Side-chain replacements in a minibinder against ribosomal protein L11 methyltransferase

The target was ribosomal protein L11 methyltransferase from Flavobacteriaceae.

Target sequence: MENNTTNLLYVEYDFKVVPQQPWNDVLMAQLGEVGFESFIETDHGIKAYILQSQDSDEVLEGVSIMKNDLCDIAFAKADVPPTNWNAEWEKNFDPIIVNDRCEVRAPFHKASGVEYDIVIEPKMSFGTGHHQTTHMMIEHLLKEDLNDLDVLDIGSGTGVLAILAQMRGAKKVDAIDIDTWCYENALENVERNNADKVNVILGGAEQLDGRLYDFIIANINRNILLQDIPVYAKSLKSGGTILFSGFYEEDLVHIQEKCNESSINYDSHLYKDNWIAVKMIKDEL

Starting binder sequence: MRRVREEAHRLLRGNDNREALRFLGEQRDRLAAEGMRSERERQLFDAFDDMLGIAERAYERGDPRARRYVVIAIVLLLMLVAAIEAR

Here is the predicted structure of the unmutated complex.
């Protein structure tokens, strides 16, 4: 969706999805197959956009997840008026402001004047980022002094947490994501914020072989976290810190149990609207 | 089923979509032949099969989202395996 070059008429579908994981991702994939072009994850599901010319009363008939009992999906739709469709789109991007110290905003938001101002280009992308997890991870990072530390941001997405880690003093930050769209978006955001110590890497956990970090950030969904914690543990120096988010309160015990197998122990956590961001610390040798 | 879980986790750690799609297709065919015993298993299998099709088409087109679709299909396979093991 481009700001000033088209008078295309869009329809917005606002989907409520329960439970959201993994069904937001399934829904976005199936909607893409039937002509939806753009997606935003929301606190209750997703918003999806289709050209009015491609919309019909039958468009969702090809979306099989709508027709089963694995998840509950409801929706409402509304036309996006052509004269202010950029303004309607922009209403879906709220800045994140944490403790009056950090702001994450789009380029069209006015800077609020806080200590850490991070500008992220919004993209209509297939993604799983949640405002709550980013808020809590920033809250954790604002308590950390990262001066001269080697930092990893695995599952880095937009790169927002990696950029903040540099602002908090990190010597080097590796921002790793397996998703090409995330990789490309993070490259743009790193450049926009002049974050020249952030190294954006396309790849998965295999990129960690032979690397050691003082501090690890992992804002990744439950299933991937549980799989990859042993790999993260090998890459975390003795006495190092790891922050996890991307999962619900009921999953915290499972994350803790998996970490304990690698001598990584609970320190504290934050809770926001069922989401958890936990700080864990690896034992000293 | 333990071998299926182990191989699925290995494929999640990797970046080889061709290998992952081959494995997922093999599991789809085997599980279809064995049959589903509950409505939950049937619905999970159908979701898995649908996502596998989406992933295959994306891979063939060179769509940069192909990896993400492969990951979703693997997750659905793991959910189906868990449902079968709970019998």

All structures and binding outcomes described here were predicted by computer, and none was measured experimentally.

(1) The first mutant carried Gln43→Phe in binder helix 3. Gln43 lay against the target loop residues Asn68, Asp69 and Leu70 and hydrogen-bonded to the Asp69 backbone. Predicted affinity was much lower, and the starting design remained the current lead. Phenylalanine covered the same loop but could not form the hydrogen bond, a likely cause of the decline. Binder Glu39 also came close to the like-charged target Asp69, and binder His9 lost its hydrogen bond to target Gln227.

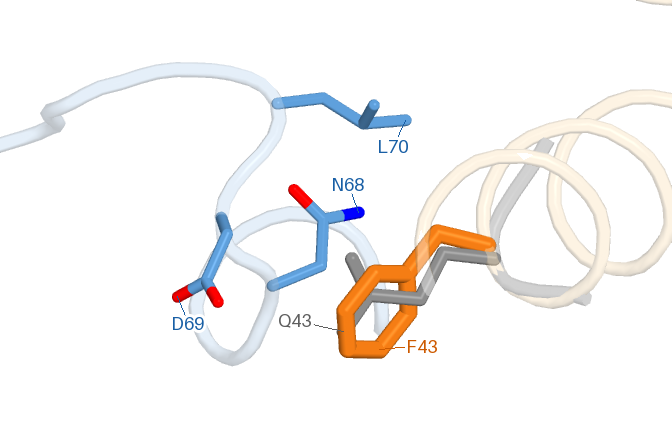
Gln43→Phe beside target Asn68, Asp69 and Leu70, with the old side chain in gray, the new one in orange and target residues in blue. The close-ups each come from a single predicted structure, whose polar contacts are dashed; only those that persist from model to model count as bonds in the text.

(2) Gln43→Val was combined with Pro64→Ala and Arg68→His. Binder Pro64 rested on target Trp181, while binder Arg68, in helix 4, lay against target Phe126, hydrogen-bonded to its backbone and formed a salt bridge with Asp179. This mutant was predicted to bind far worse and was discarded. It could not be placed reliably on the target. Valine lacks glutamine's amide and histidine lacks arginine's reach, but the effects could not be separated.

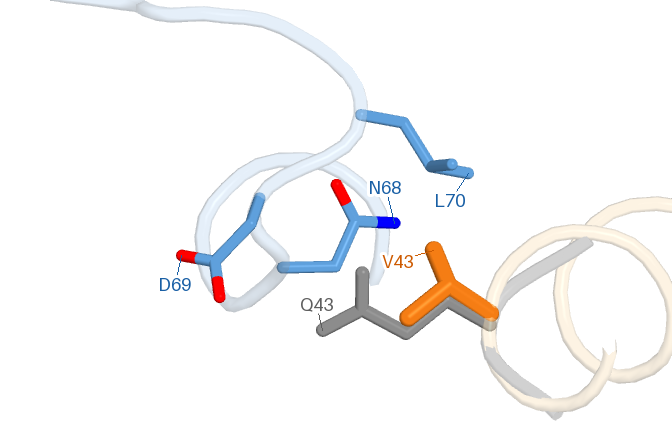
Gln43→Val overlaid on the earlier pose, with target Asn68, Asp69 and Leu70.

(3) The next replacements were His9→Ser in helix 1 and Ile72→Tyr in helix 4. His9 touched and hydrogen-bonded to target Gln227, and Ile72 rested against target Asp25. The pair was predicted to be harmful and was not kept. Ser9 preserved the hydrogen bond without the packing, while Tyr72 reached target Pro22 and hydrogen-bonded to Asp25. These contacts did not clearly explain the result.

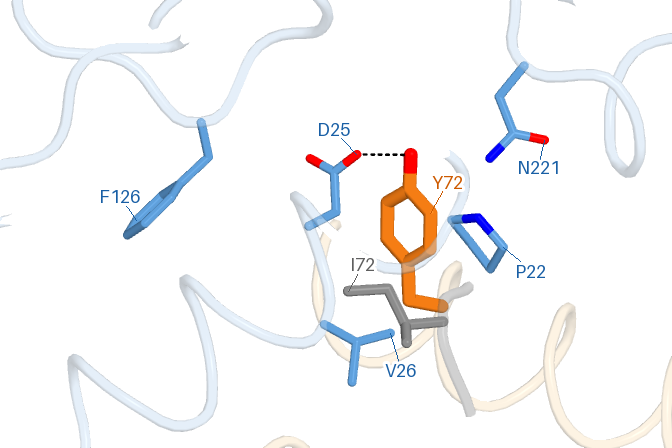
Ile72→Tyr among target Pro22, Asp25, Val26, Phe126 and Asn221.

(4) Ala47→Gln changed a helix 3 residue that only grazed target Leu70. The mutant was predicted to bind better and became the current lead. In a shifted pose, Gln47 hydrogen-bonded to target Gln30 and Ser64 and lay against Ile65. Binder Asp50 also gained a hydrogen bond to Gln30, although His9 lost its bond to Gln227. The longer side chain probably bridged a gap that alanine had left open, bringing an amide within reach of polar partners.

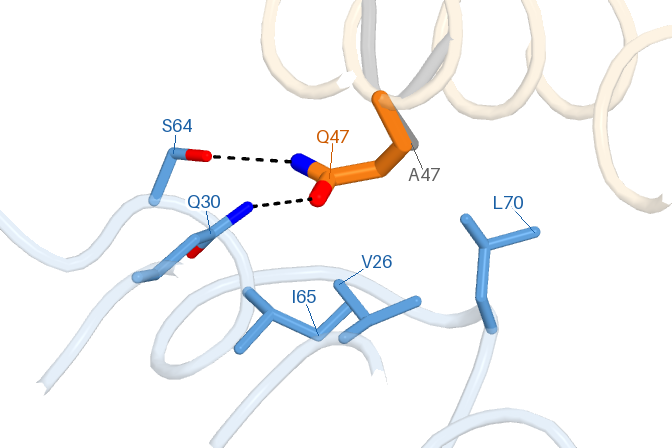
Ala47→Gln with target Val26, Gln30, Ser64, Ile65 and Leu70.

(5) Asn17→Tyr in helix 2 was paired with Val75→Tyr in helix 4. Asn17 had a backbone-mediated hydrogen bond with target Glu250, and Val75 touched target Pro22. Predicted affinity was essentially unchanged, so the current lead stayed. The pose moved, and neither tyrosine held a consistent contact, suggesting that the original interactions were dispensable.

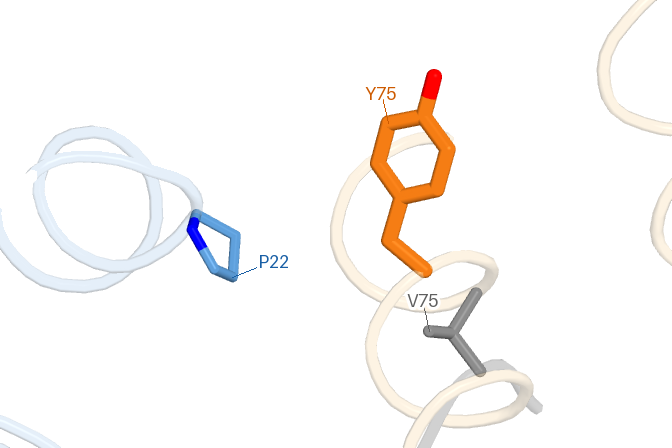
Val75→Tyr near target Pro22.

(6) Ala66→Val and Leu76→Tyr both fell in helix 4. Ala66 only brushed target Tyr248, whereas Leu76 sat against the hydrophobic side chains of target Trp23 and Val26. The combination was predicted to be very harmful and was dropped. No dependable binding arrangement emerged. A rigid aromatic ring may have fitted poorly in the space leucine occupied, though a contribution from Val66 could not be excluded.

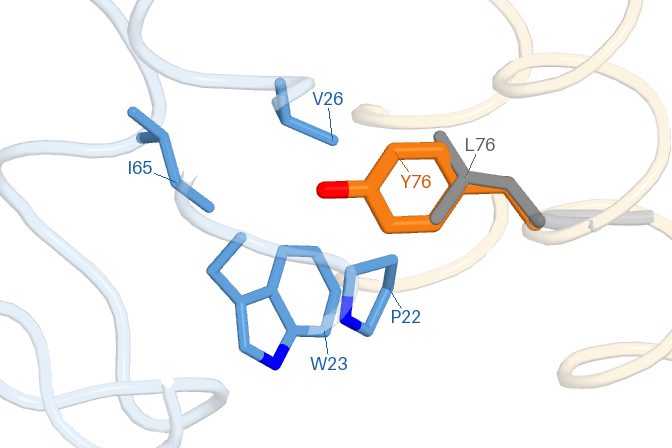
Leu76→Tyr overlaid on the earlier pose, with target Pro22, Trp23, Val26 and Ile65.

(7) Leu76→Phe was tested with Met79→Gln. Met79, one helical turn beyond Leu76, covered target Pro22 and Trp23 in the same hydrophobic patch. Predicted affinity fell sharply, and the mutant was rejected. Its position on the target was again uncertain. Phenylalanine has no hydroxyl, so the two results at position 76 pointed to ring size or shape as a possible shared problem. The polar Gln79 may also have suited this nonpolar surface poorly.

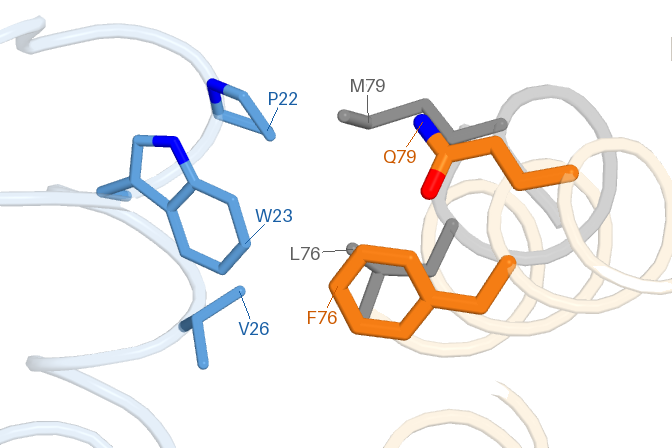
Leu76→Phe and Met79→Gln with target Pro22, Trp23 and Val26.

(8) This mutant carried Asp63→Val, in the loop before helix 4, and Ile72→Gly. Asp63 had marginal contact with target Tyr248, and Ile72 leaned on target Asp25. It was predicted to bind much worse, and the current lead was retained. The binder shifted, with neither new residue holding a contact, although its Arg68 found a salt bridge with target Glu41. Glycine removes side-chain packing and tends to destabilize helices, making it the likelier cause, but it was not tested alone.

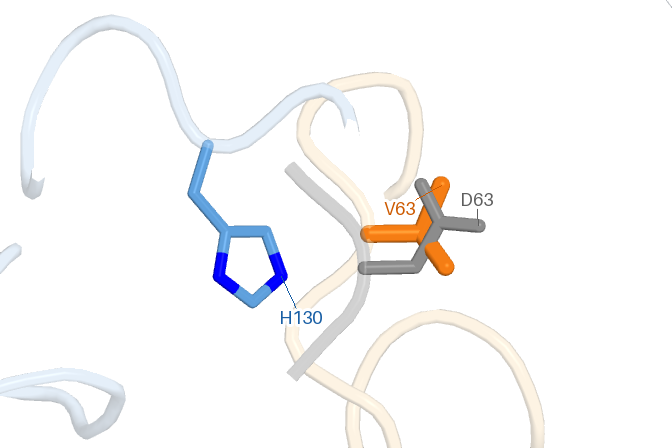
Asp63→Val near target His130.

(9) Asp50→Ser and Met51→Ile altered neighboring residues in helix 3. Asp50 hydrogen-bonded to target Gln30 and Ser64, and Met51 lay against target Val26 and Ala29. Predicted affinity was higher, and this mutant became the current lead. Ser50 kept only the bond to Gln30, Ile51 touched only Val26, and binder Arg61 lost its salt bridge with target Glu33. The contacts therefore did not account for the gain. Removing a negative charge near an acidic surface may have helped, as may the less flexible isoleucine.

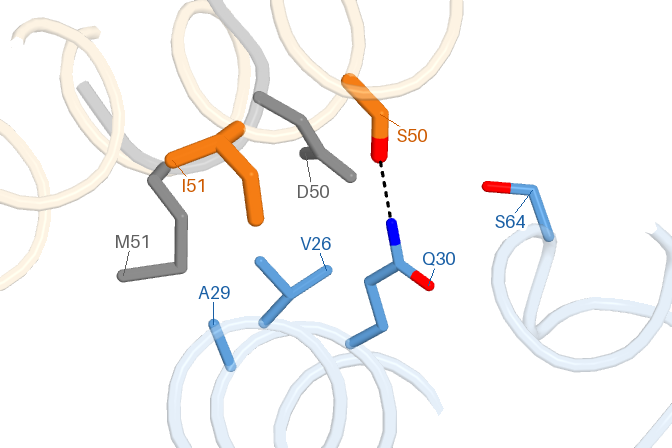
Met51→Ile and Asp50→Ser with target Val26, Ala29, Gln30 and Ser64.

(10) Tyr69→Phe removed the hydroxyl from a helix 4 residue that touched target Ala29. The replacement was predicted to be harmless but no better, and it was not adopted. After a shift in pose, Phe69 contacted both Ala29 and target Phe126. The ring apparently supplied the useful packing, with little need for the hydroxyl.

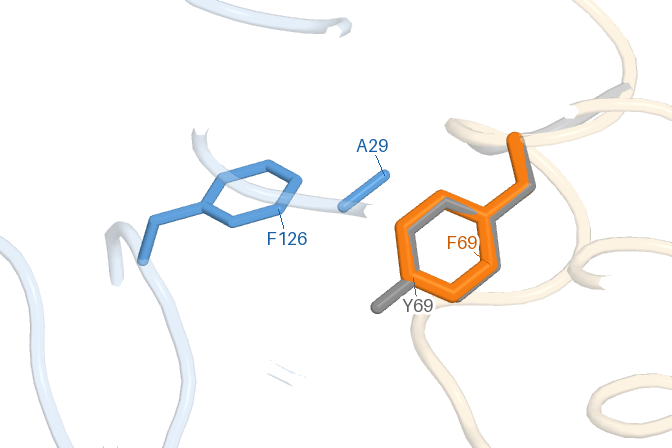
Tyr69→Phe with target Ala29 and Phe126.

(11) Gln43→Trp and Leu44→Tyr were made together in helix 3. Gln43 still held its hydrogen bond to the backbone of target Asp69, and Leu44 rested on target Leu70. The mutant was predicted to bind worse and was set aside. The pose changed, with Trp43 covering the same loop and Tyr44 touching target Trp23 as well as Leu70. As with Phe43, the backbone hydrogen bond disappeared, suggesting that aromatic packing could not substitute for it, although Tyr44 may have shared responsibility.

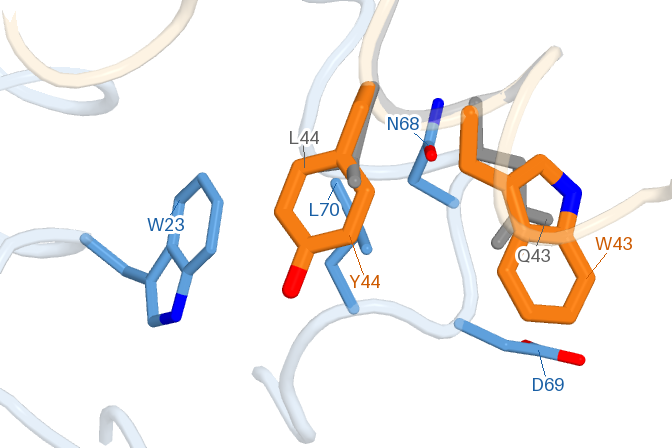
Gln43→Trp and Leu44→Tyr with target Trp23, Asn68, Asp69 and Leu70.

(12) Helix 3 received Gln47→Leu, Ile54→Lys and Glu60→Leu. Gln47 linked target Gln30 and Ser64, Ile54 lay across target Ala29, Gln30 and Glu33, and Glu60 had a backbone-mediated hydrogen bond with target Asn223. Predicted affinity was far lower, leaving the current lead in place. No reliable pose was obtained. Leucine could not reproduce the hydrogen bonds of Gln47, and lysine put a charge at a packing position, so several causes were plausible.

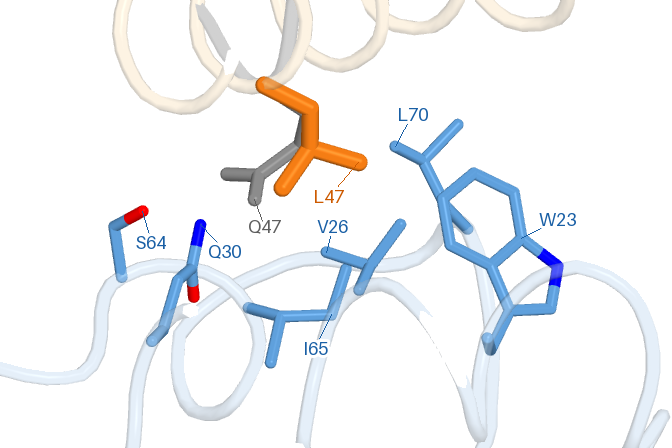
Gln47→Leu overlaid on the earlier pose, with target Trp23, Val26, Gln30, Ser64, Ile65 and Leu70.

(13) Ala20→Ser in helix 2 accompanied Ile72→Leu and Val75→Thr. Ala20 had no lasting target contact, Ile72 touched target Asp25, and Val75 touched target Pro22. The set was predicted to be helpful and was carried forward as the current lead. In the altered pose, Leu72 reached target Val26 as well as Asp25, while Ser20 and Thr75 made no consistent contact. Leucine's different branching may have fitted this surface better, but no mutant isolated its contribution.

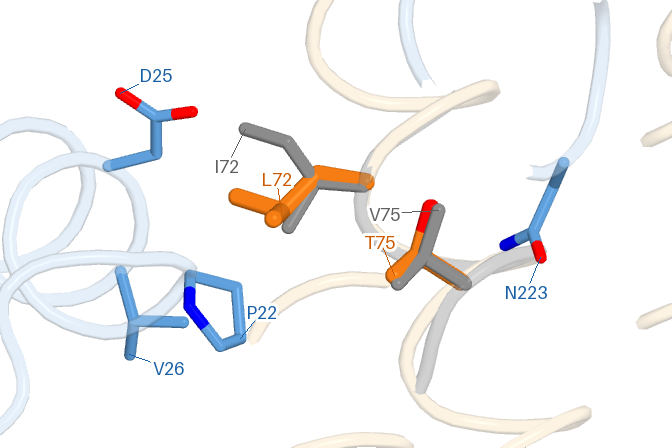
Ile72→Leu and Val75→Thr with target Pro22, Asp25, Val26 and Asn223.

(14) His9→Glu, Glu39→Arg and Tyr69→Phe were introduced together. Neither His9 nor the helix 3 residue Glu39 engaged the target consistently, while Tyr69 now touched target Ala29 and Phe126. The mutant was predicted to bind about as well as the current lead, which was kept. Glu9 grazed target Gln227, Arg39 formed a salt bridge with target Asp69, and Phe69 preserved the ring's contacts. The tyrosine hydroxyl again appeared unnecessary.

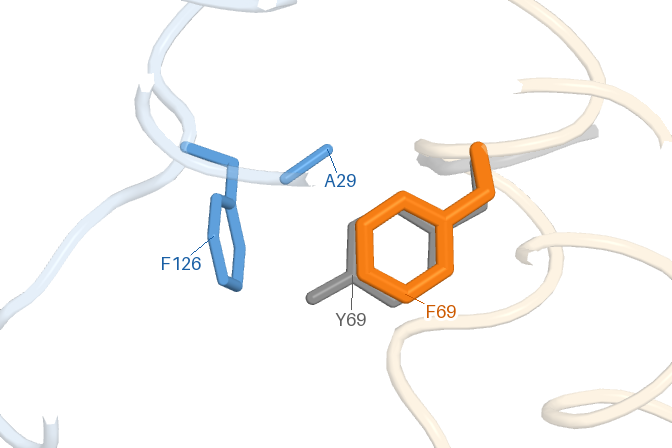
Tyr69→Phe beside target Ala29 and Phe126.

(15) Arg40→Phe in helix 3 was combined with Arg68→Asn and Met79→Phe. Arg40 made slight contact with target Leu70, Arg68 lay against target Phe126, and Met79 spanned target Pro22 and Trp23. Predicted affinity was lower, and the replacements were not retained. The binder moved and Phe40 settled against Leu70, but Phe79 touched only Pro22, and both Asn68 and Arg65 of the binder were out of steady contact with Phe126. Lost packing on the target's aromatic rings probably outweighed the added contact.

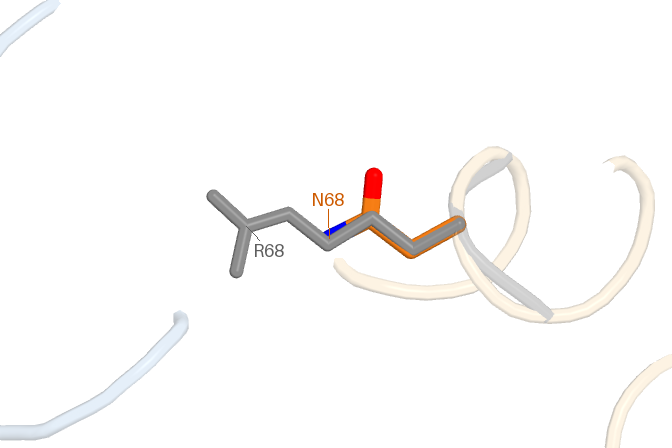
Arg68→Asn, with no target residue close enough to be drawn.

(16) Leu24→Met changed a helix 2 residue with no persistent target contact. It was predicted to be neutral, and the current lead stood. Methionine also stayed clear of the target, as expected for a conservative hydrophobic exchange away from the interface.

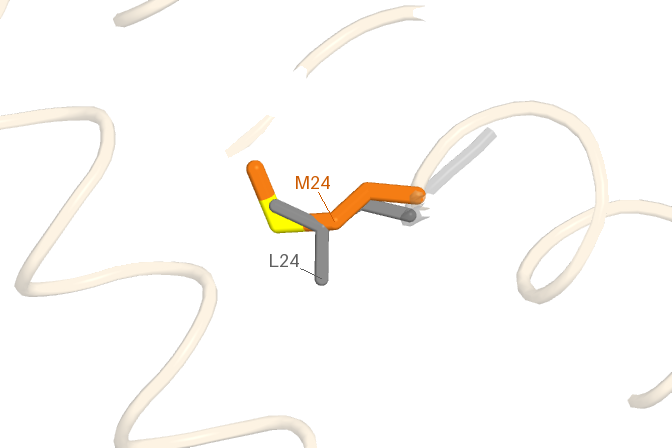
Leu24→Met, with no target residue near enough to be shown.

(17) His9→Glu and Glu39→Arg, both at positions without regular target contact, were tested with binder Tyr69 left intact. Predicted affinity showed no appreciable change, and the pair was not adopted. Glu9 lay against target Gln227 with a backbone-mediated hydrogen bond, and Arg39 again paired with target Asp69. These peripheral polar contacts may have added little because water competes for exposed groups.

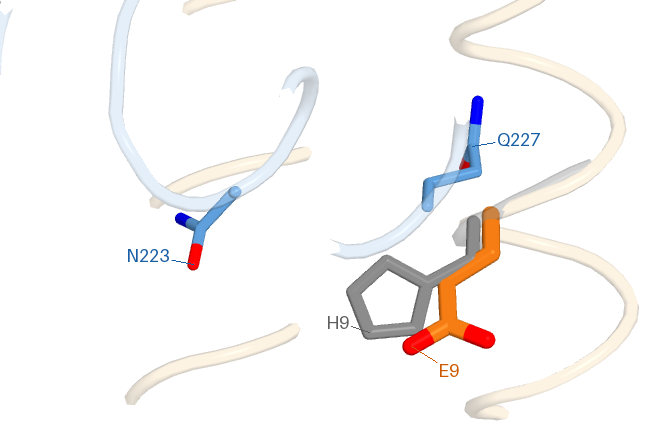
His9→Glu with target Asn223 and Gln227.

The best design overall was mutant 13, which carried Ala20→Ser, Ala47→Gln, Asp50→Ser, Met51→Ile, Ile72→Leu and Val75→Thr. It was predicted to bind far better than the starting design, and its interface was modelled with confidence.

Final binder sequence: MRRVREEAHRLLRGNDNRESLRFLGEQRDRLAAEGMRSERERQLFDQFDSILGIAERAYERGDPRARRYVVLAITLLLMLVAAIEAR

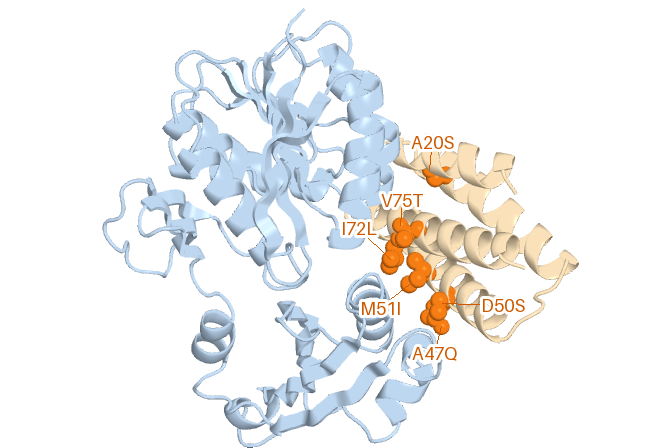
The final complex, with the target in pale blue, the binder in pale orange and side chains that differ from the start as orange spheres.

The predictions favored an interface built from binder helices 3 and 4. In helix 3, it called for glutamine at position 43 to bond to the backbone of target Asp69, and at position 47 to link target Gln30 and Ser64. Only these two positions had effects established by single replacements. Nearby, the small polar Ser50 bonded to target Gln30, and Arg57 paired with target Glu33.

Hydrophobic packing came from the aliphatic binder residues Leu44, Ile51, Ile54, Leu72, Leu76 and Met79, chiefly against target Pro22, Trp23, Val26, Ala29 and Leu70. Target Phe126 was covered by the long side chains of binder Arg65 and Arg68 and by a ring at position 69, where tyrosine and phenylalanine served equally well.

The predictions disfavored hydrophobic replacements for either glutamine. On evidence from combined replacements only, they also argued against aromatic residues at binder positions 44, 72, 76 and 79, glycine at 72, lysine at 54, glutamine at 79 and shorter side chains at 68. Extra polar contacts from the peripheral positions 9 and 39 brought no predicted benefit.